# Reshaping a nanobody against an L7/L12 domain protein

The target was ribosomal protein L7/L12 C-terminal domain-containing protein, possibly just one domain of it.

Target sequence: MELAVKKAFIDKNDKGKIYKVGETLHTDELNRVNDLVARGICVIKSLESKQAEKVTFQDNEYDLNVVKDALESINAPVAKNAGVKGVTKAIEALSDESVTALKEALEK

Starting nanobody: QWQLVESGGGLVQAGGSLRLSCTASGFTVSDYYMAWYRQTAGNEREWVAFIDDGGNTDYAKSVKGRFTISRDNAKNTVYLQMNSLKPEDTAVYYCATLIDLRGGDYEVHWGQGTPVTVSS

Predicted starting complex, target first:
Amino acid sequence: MELAVKKAFIDKNDKGKIYKVGETLHTDELNRVNDLVARGICVIKSLESKQAEKVTFQDNEYDLNVVKDALESINAPVAKNAGVKGVTKAIEALSDESVTALKEALEK
Amino acid sequence: QWQLVESGGGLVQAGGSLRLSCTASGFTVSDYYMAWYRQTAGNEREWVAFIDDGGNTDYAKSVKGRFTISRDNAKNTVYLQMNSLKPEDTAVYYCATLIDLRGGDYEVHWGQGTPVTVSS
């Protein structure tokens, strides 16, 4: 699991390992993940993208993650790490049929 | 508001000694783990010394036997006694409060730093 660091902290096993804001932590330890996320020290990287960004589609704003899920549901997935610009370009490249499918997927 | 203020830095000849002080406000130093870190230009901060809430200490290999961390609870102050100083000890020294997290990691609060220069 990958976490984005939002507040600096010190590694549990190595006082010399300082995680800085903007660094990525890889860990499979669920108790560690839950603690760091619950305290606001880290966020799950996919969740941070969803919370922070909006994508415009047909004059409406949608959460980035909602649009990415909708694109996957209509078999037009984008890269896992795609941001607002990448998703916007992917929408612009859709056929008229895929645009209609995307609209219906977002209206659920 | 939590604050840490370091003092005691300066210029010293190789082989000399300095004592750094870190005075806390807004919290009691004996309730938390306290540490010293140091940083040279262009490098990451390096852990130097640690003291837990029970007074147990630990040191980086590079300073063990030369540096001593201690605290004075009446003054709410943590010290770093640095002996047998070497030019490679030249750095900005930071006091830190380490808060033990449930997952085992530490939340960190930094002081402003105090510069130490060891001349040859």

All structures were generated by computer, and every effect on binding was predicted from them rather than measured.

## CDR3 and CDR2 against the target's loop and helix

The first variant was F50N+L101E+D105H+V108L, numbered sequentially along the chain. In the starting nanobody, Phe50 touched target Lys15, Leu101 lay against target Arg39 and Ile41, Asp105 formed a salt bridge with target Arg32, and Val108 covered target Ala8, Phe9 and Ile10. Computed binding went down, so the starting design remained the incumbent. No reliable binding geometry emerged, and no single replacement could be blamed.

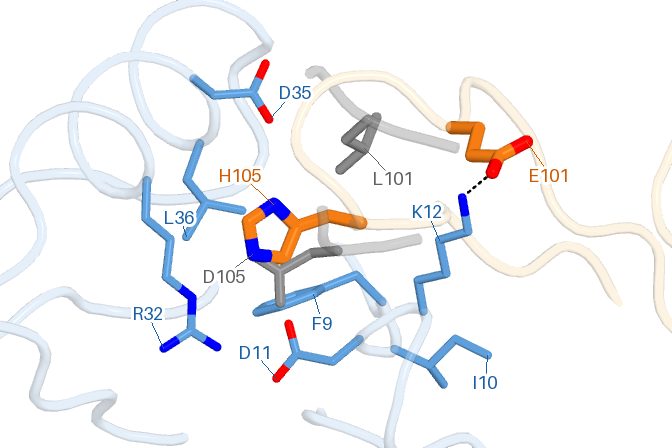
D105H and L101E near target Arg32, Asp35 and Leu36, with old side chains gray, new ones orange and target residues blue. The close-ups each come from a single predicted structure, whose polar contacts are dashed; the text counts only contacts that most of the models share.

F50Y+G103Y+Y106I+V108S also altered Phe50 and Val108, along with Gly103, whose backbone hydrogen-bonded to target Asp35, and Tyr106, which rested on target Ile10 and paired with its backbone. This variant scored below the incumbent. Its placement was too uncertain to show why.

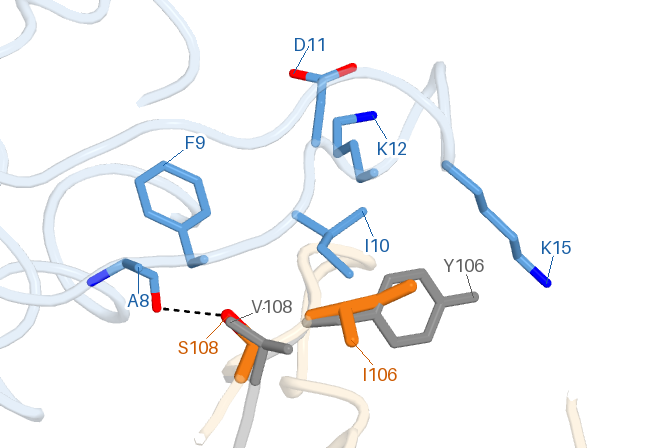
Y106I and V108S beside target Ala8, Phe9 and Ile10.

L101Q put a polar amide in place of the leucine that touched target Arg39 and Ile41. It came out ahead in the prediction and became the incumbent. Gln101 kept only the Arg39 contact, while the backbone of binder Ile99 gained a hydrogen bond to that arginine. Binder Asp105 shifted its packing from target Arg32 to Leu36, and binder Gly103 lost its bond to target Asp35. Glutamine may have suited these charged surroundings better and let the loop resettle.

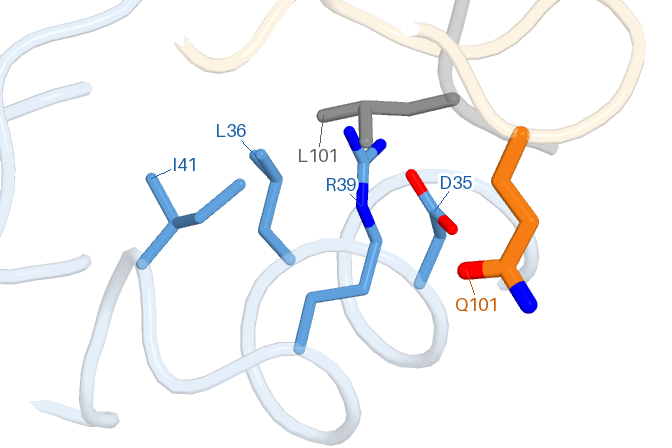
L101Q among target Asp35, Leu36, Arg39 and Ile41.

In CDR2, F50D exchanged the ring lying against target Lys15 for a carboxylate. Computed binding was essentially unchanged, and Phe50 stayed. Asp50 still touched the lysine and added a salt bridge, whose value was perhaps offset by the cost of stripping water from both charges.

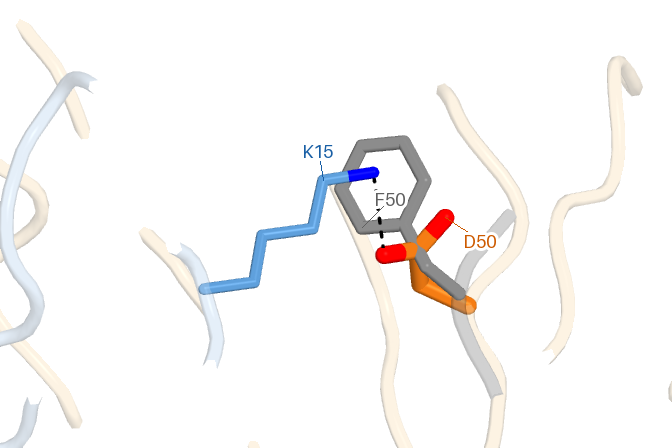
F50D next to target Lys15.

## The middle of CDR3

Y106D placed a short acid where tyrosine had contacted target Ile10 and Lys12. The variant fell far behind in the prediction and could not be positioned reliably. Lost packing and repulsion from nearby target Asp11 were both plausible causes.

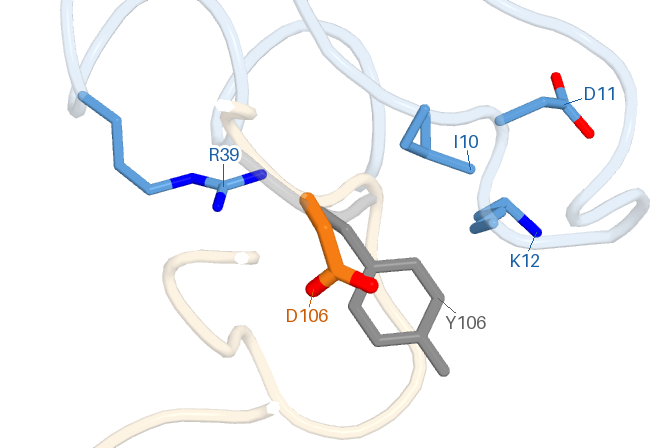
Y106D with target Ile10, Asp11 and Lys12.

D31N+D100Y+G104Q+Y106K replaced the same tyrosine and three less engaged residues. Binder Asp31 had no lasting contact, Asp100 grazed target Arg39, and Gly104 brushed target Lys12, Asp35 and Arg39. Computed binding went up, and all four replacements were carried forward.

Gln104 now lay against target Asp35 and Arg39, hydrogen-bonding to the aspartate. Lys106 preserved the contacts with target Ile10 and added hydrogen bonds to the backbone of target Asp11 and Lys12. Binder Asn31 and Tyr100 gained nothing, while Phe50 and Gln101 lost their packing. The new bonds suggested a reason for the gain, although this variant alone could not apportion credit.

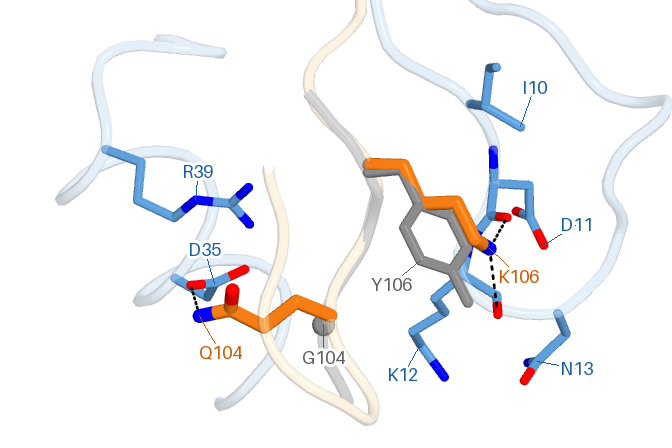
Y106K and G104Q near target Ile10, Asp11, Lys12, Asp35 and Arg39.

L98W+G103W+D105E+K106V enlarged Leu98 and Gly103, which only skimmed target Ile10 and Lys12, respectively. It also lengthened Asp105, the partner of target Arg32, and removed the newly installed lysine. The combination was computed to be strongly unfavorable. With no dependable structure, crowding by the tryptophans was only one possible explanation.

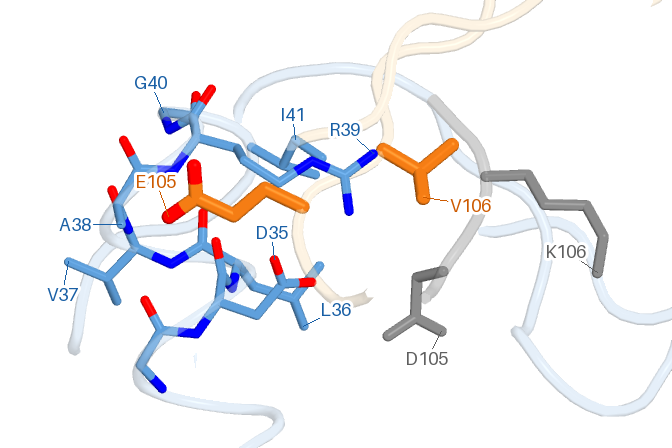
D105E and K106V overlaid on the incumbent's pose, with target Asp35, Leu36 and Arg39.

G103W+D105N+K106Q+E107M revisited three of those sites and replaced Glu107, which formed a salt bridge with target Lys7. It scored far below the incumbent and gave no convincing complex. Neutralizing two acids that each paired with a positive target residue may have contributed.

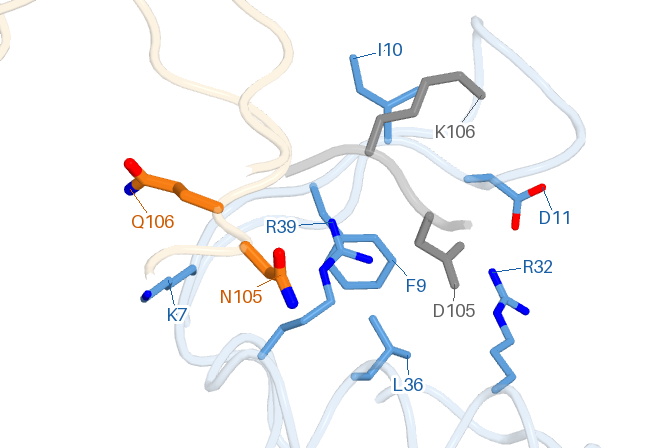
D105N and K106Q superimposed on the incumbent's pose, near target Phe9, Ile10, Asp11 and Arg32.

## CDR3 along target Ala8 to Lys12 and Asp35

K106Y restored the original tyrosine in place of the lysine that bonded to the backbone of target Asp11 and Lys12. Computed binding dropped. Tyr106 packed against target Ile10 and Lys12 and kept the backbone pairing, but lacked the lysine's extra bonds. Binder Phe50 regained target Lys15, whereas binder Asp58, Ile99 and Gln104 lost polar links to target Lys15, Arg39 and Asp35, respectively. This reversal supported a contribution from lysine itself, whose flexible chain can carry an amino group to backbone oxygens.

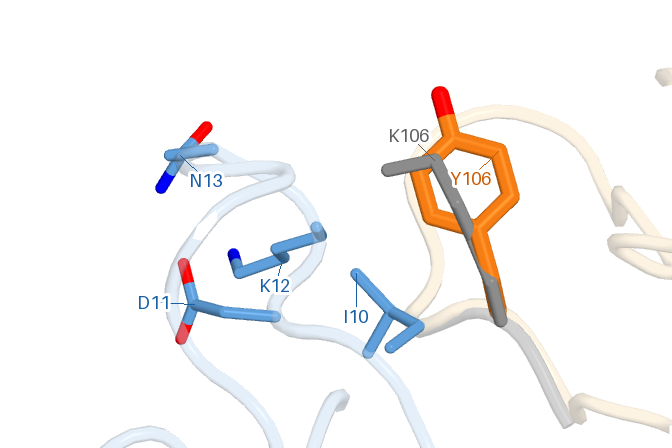
K106Y beside target Ile10, Asp11, Lys12 and Asn13.

V108L added one carbon to a residue that sat on target Ala8, Phe9 and Ile10 and paired with the Ala8 backbone. The variant came out far behind in the prediction, without a well-defined pose. Valine branches close to the backbone and favors extended strands, so leucine may have disturbed both a snug fit and the pairing.

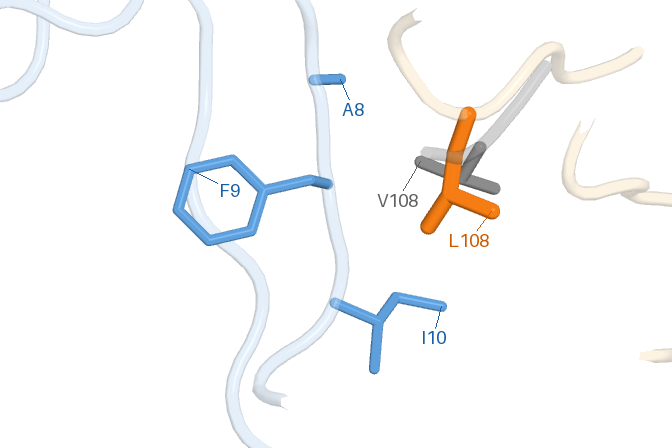
V108L laid onto the incumbent's pose at target Ala8, Phe9 and Ile10.

K106V put a short, branched side chain where lysine had reached target Ile10, Asp11 and Lys12. Computed binding fell sharply. Val106 retained only the backbone bond to target Ile10, and binder Ile99 and Gln104 lost contacts with target Arg39. Since valine and aspartate both fared badly here, the position seemed to need reach, which tyrosine partly supplied.

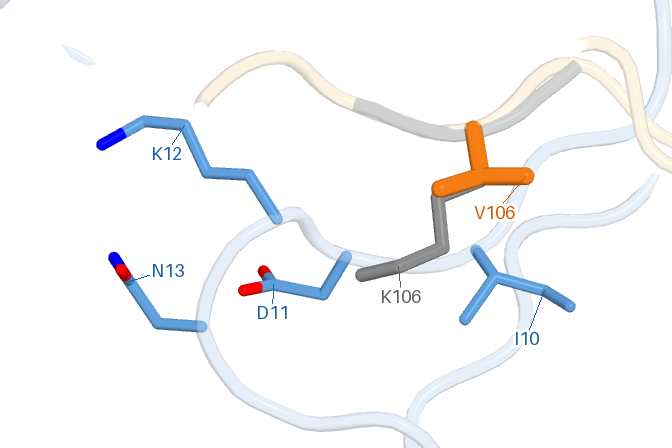
K106V facing target Ile10, Asp11 and Lys12.

N56Y+Q104D+K106Y+V108L changed Asn56, which had no stable contact, Gln104, which bonded to target Asp35, and the lysine and valine along target Ile10. It scored far below the incumbent, with its geometry unresolved. Two of these replacements had already been unfavorable alone, and an acid facing target Asp35 may have added repulsion.

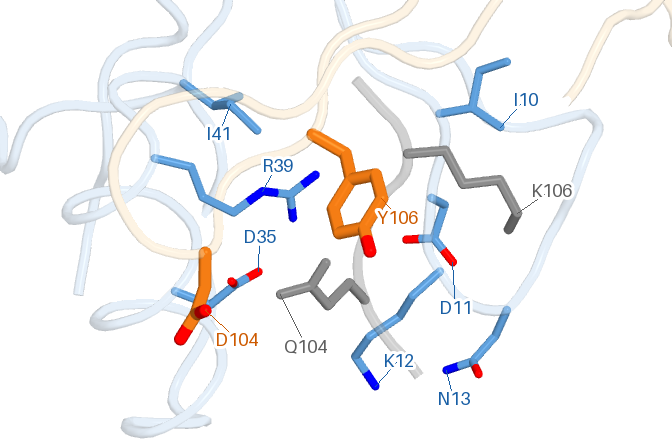
K106Y and Q104D mapped onto the incumbent's pose, with target Ile10, Lys12, Asp35 and Arg39.

Q104N shortened the amide side chain lying across target Asp35 and Arg39. The replacement was computed to be unfavorable. Asn104 held on to Asp35 but no longer packed against Arg39. Binder Lys106 also lost its side-chain contacts with target Ile10 through Lys12, although binder Phe50 recovered target Lys15. Glutamine's extra length probably helped span the helix residues while keeping the loop seated.

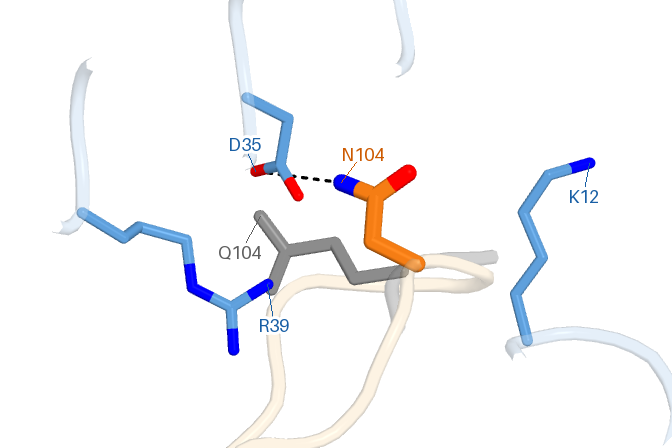
Q104N near target Lys12, Asp35 and Arg39.

Y100D+Q104G+K106Y+V108L returned three positions to their starting residues and enlarged the valine on target Ala8 through Ile10. Tyr100 had only grazed target Arg39, whereas Gln104 and Lys106 had supplied side-chain hydrogen bonds. Computed binding went down steeply. No trustworthy pose was found, but V108L alone had caused a similarly large setback.

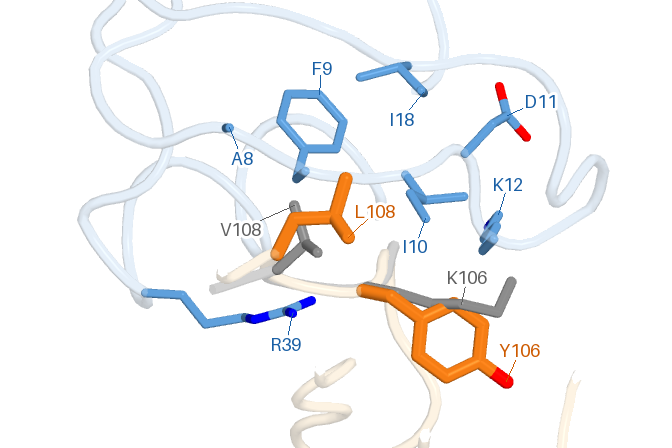
K106Y and V108L along target Ala8, Phe9, Ile10 and Lys12.

## CDR1 and CDR2 around the CDR3 contacts

Y33E introduced an acid in CDR1, where tyrosine had made no persistent contact with the target. It scored above the incumbent and took its place. Glu33 made no persistent contact either. Binder Phe50 regained target Lys15, binder Asp58 lost its salt bridge to that lysine, and binder Tyr37 and Lys106 stopped packing against target Ile10. These shifts did not explain the gain, though long-range attraction to the lysine-rich target loop was conceivable.

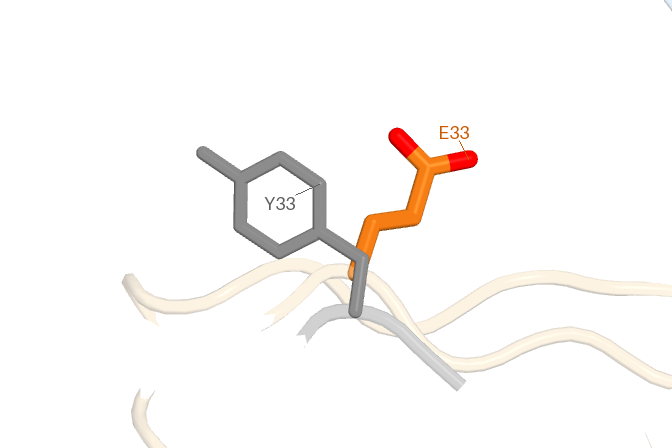
Y33E, with no target residue close enough to be drawn.

F50E+Y100D+K106L+V108M altered the ring on target Lys15, the tyrosine near target Arg39, the lysine whose backbone paired with target Ile10, and the valine on target Ala8 through Ile10. The prediction put it far behind the new incumbent. Its contacts could not be established, but the result fitted the earlier sensitivity of binder positions 106 and 108.

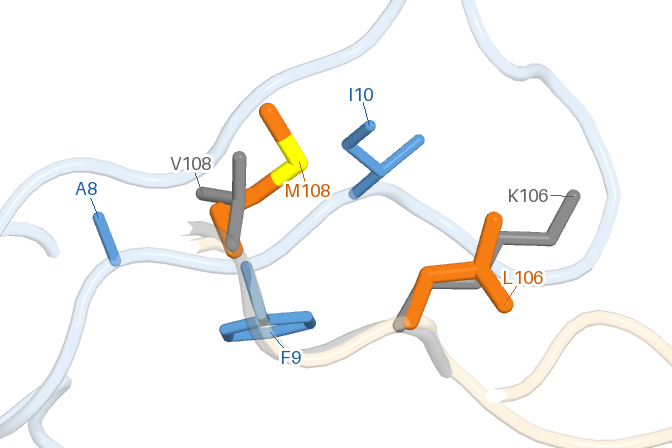
V108M and K106L at target Ala8, Phe9 and Ile10.

F50W+Q104Y+D105E+V108L enlarged four contacting residues, whose target partners included Lys15, Asp35, Arg32 and Phe9, respectively. This set was computed to be highly unfavorable and yielded no settled arrangement. Leu108 could have accounted for the loss, leaving the other replacements hard to judge.

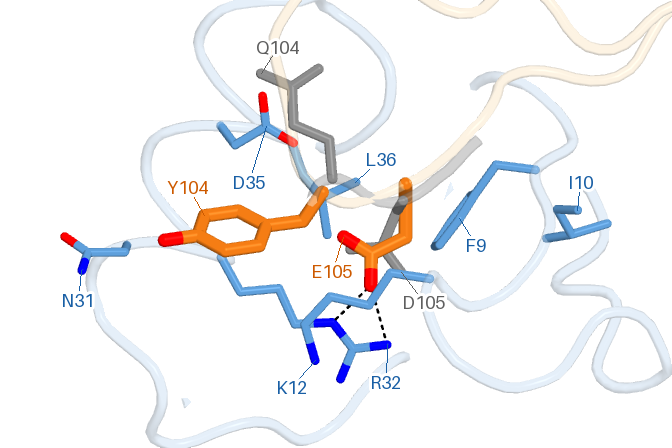
D105E and Q104Y among target Phe9, Lys12, Arg32, Asp35 and Leu36.

G54Y added an aromatic ring at a CDR2 glycine with no regular target partner. The variant scored about level with the incumbent and was not kept. Tyr54 found no partner either, suggesting that it lay outside the interface.

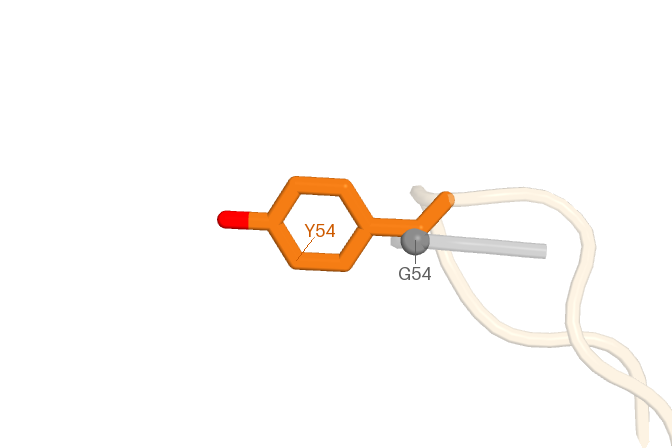
G54Y, with no target residue within drawing distance.

D53E+Q104N+K106Y+V108L lengthened Asp53, which made no consistent contact, and changed the glutamine on target Asp35 and the lysine and valine along target Ile10. Computed binding decreased greatly. The pose was uncertain, but each of the three CDR3 replacements had been unfavorable by itself, which probably explained the result.

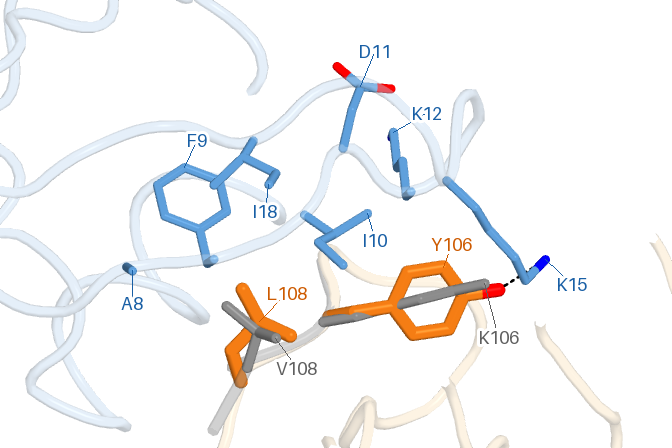
K106Y and V108L beside target Ala8, Phe9, Ile10 and Asp11.

## The whole interface

The best design carried D31N+Y33E+D100Y+L101Q+G104Q+Y106K. It scored far above the starting nanobody, and its interface was predicted with moderate confidence.

Final sequence: QWQLVESGGGLVQAGGSLRLSCTASGFTVSNYEMAWYRQTAGNEREWVAFIDDGGNTDYAKSVKGRFTISRDNAKNTVYLQMNSLKPEDTAVYYCATLIYQRGQDKEVHWGQGTPVTVSS

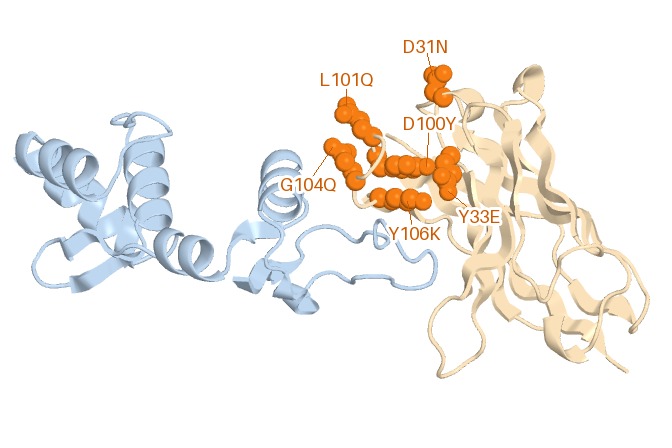
The final complex, with the target pale blue, the binder pale orange and side chains that differ from the start as orange spheres.

The predictions favored a CDR3 that paired its backbone with target Ala8 and Ile10 while reaching the helix bearing Arg32, Asp35 and Arg39. At binder position 108 they favored compact valine: leucine alone was very costly, and every variant lacking Val108 fell behind. At 106, long, positive lysine was preferred to tyrosine, although only its backbone bond persisted in the final model. At 104, glutamine spanned target Asp35 and Arg39 better than asparagine, and at 101 polar glutamine was preferred to leucine.

Binder Asp105 lay against target Phe9, Lys12 and Leu36 and formed a salt bridge with target Arg32. Keeping it looked prudent, though it was only ever replaced in combinations. Binder Tyr37, Trp47, Phe50 and Trp110 supplied aromatic packing around target Ile10, Lys15 and Ile18, and binder Glu44 paired with target Lys20. Position 50 also tolerated aspartate, and Glu33 was favored without any steady contact.

The predictions argued against short side chains such as aspartate or valine at 106, a shorter amide at 104 and extra bulk at 108.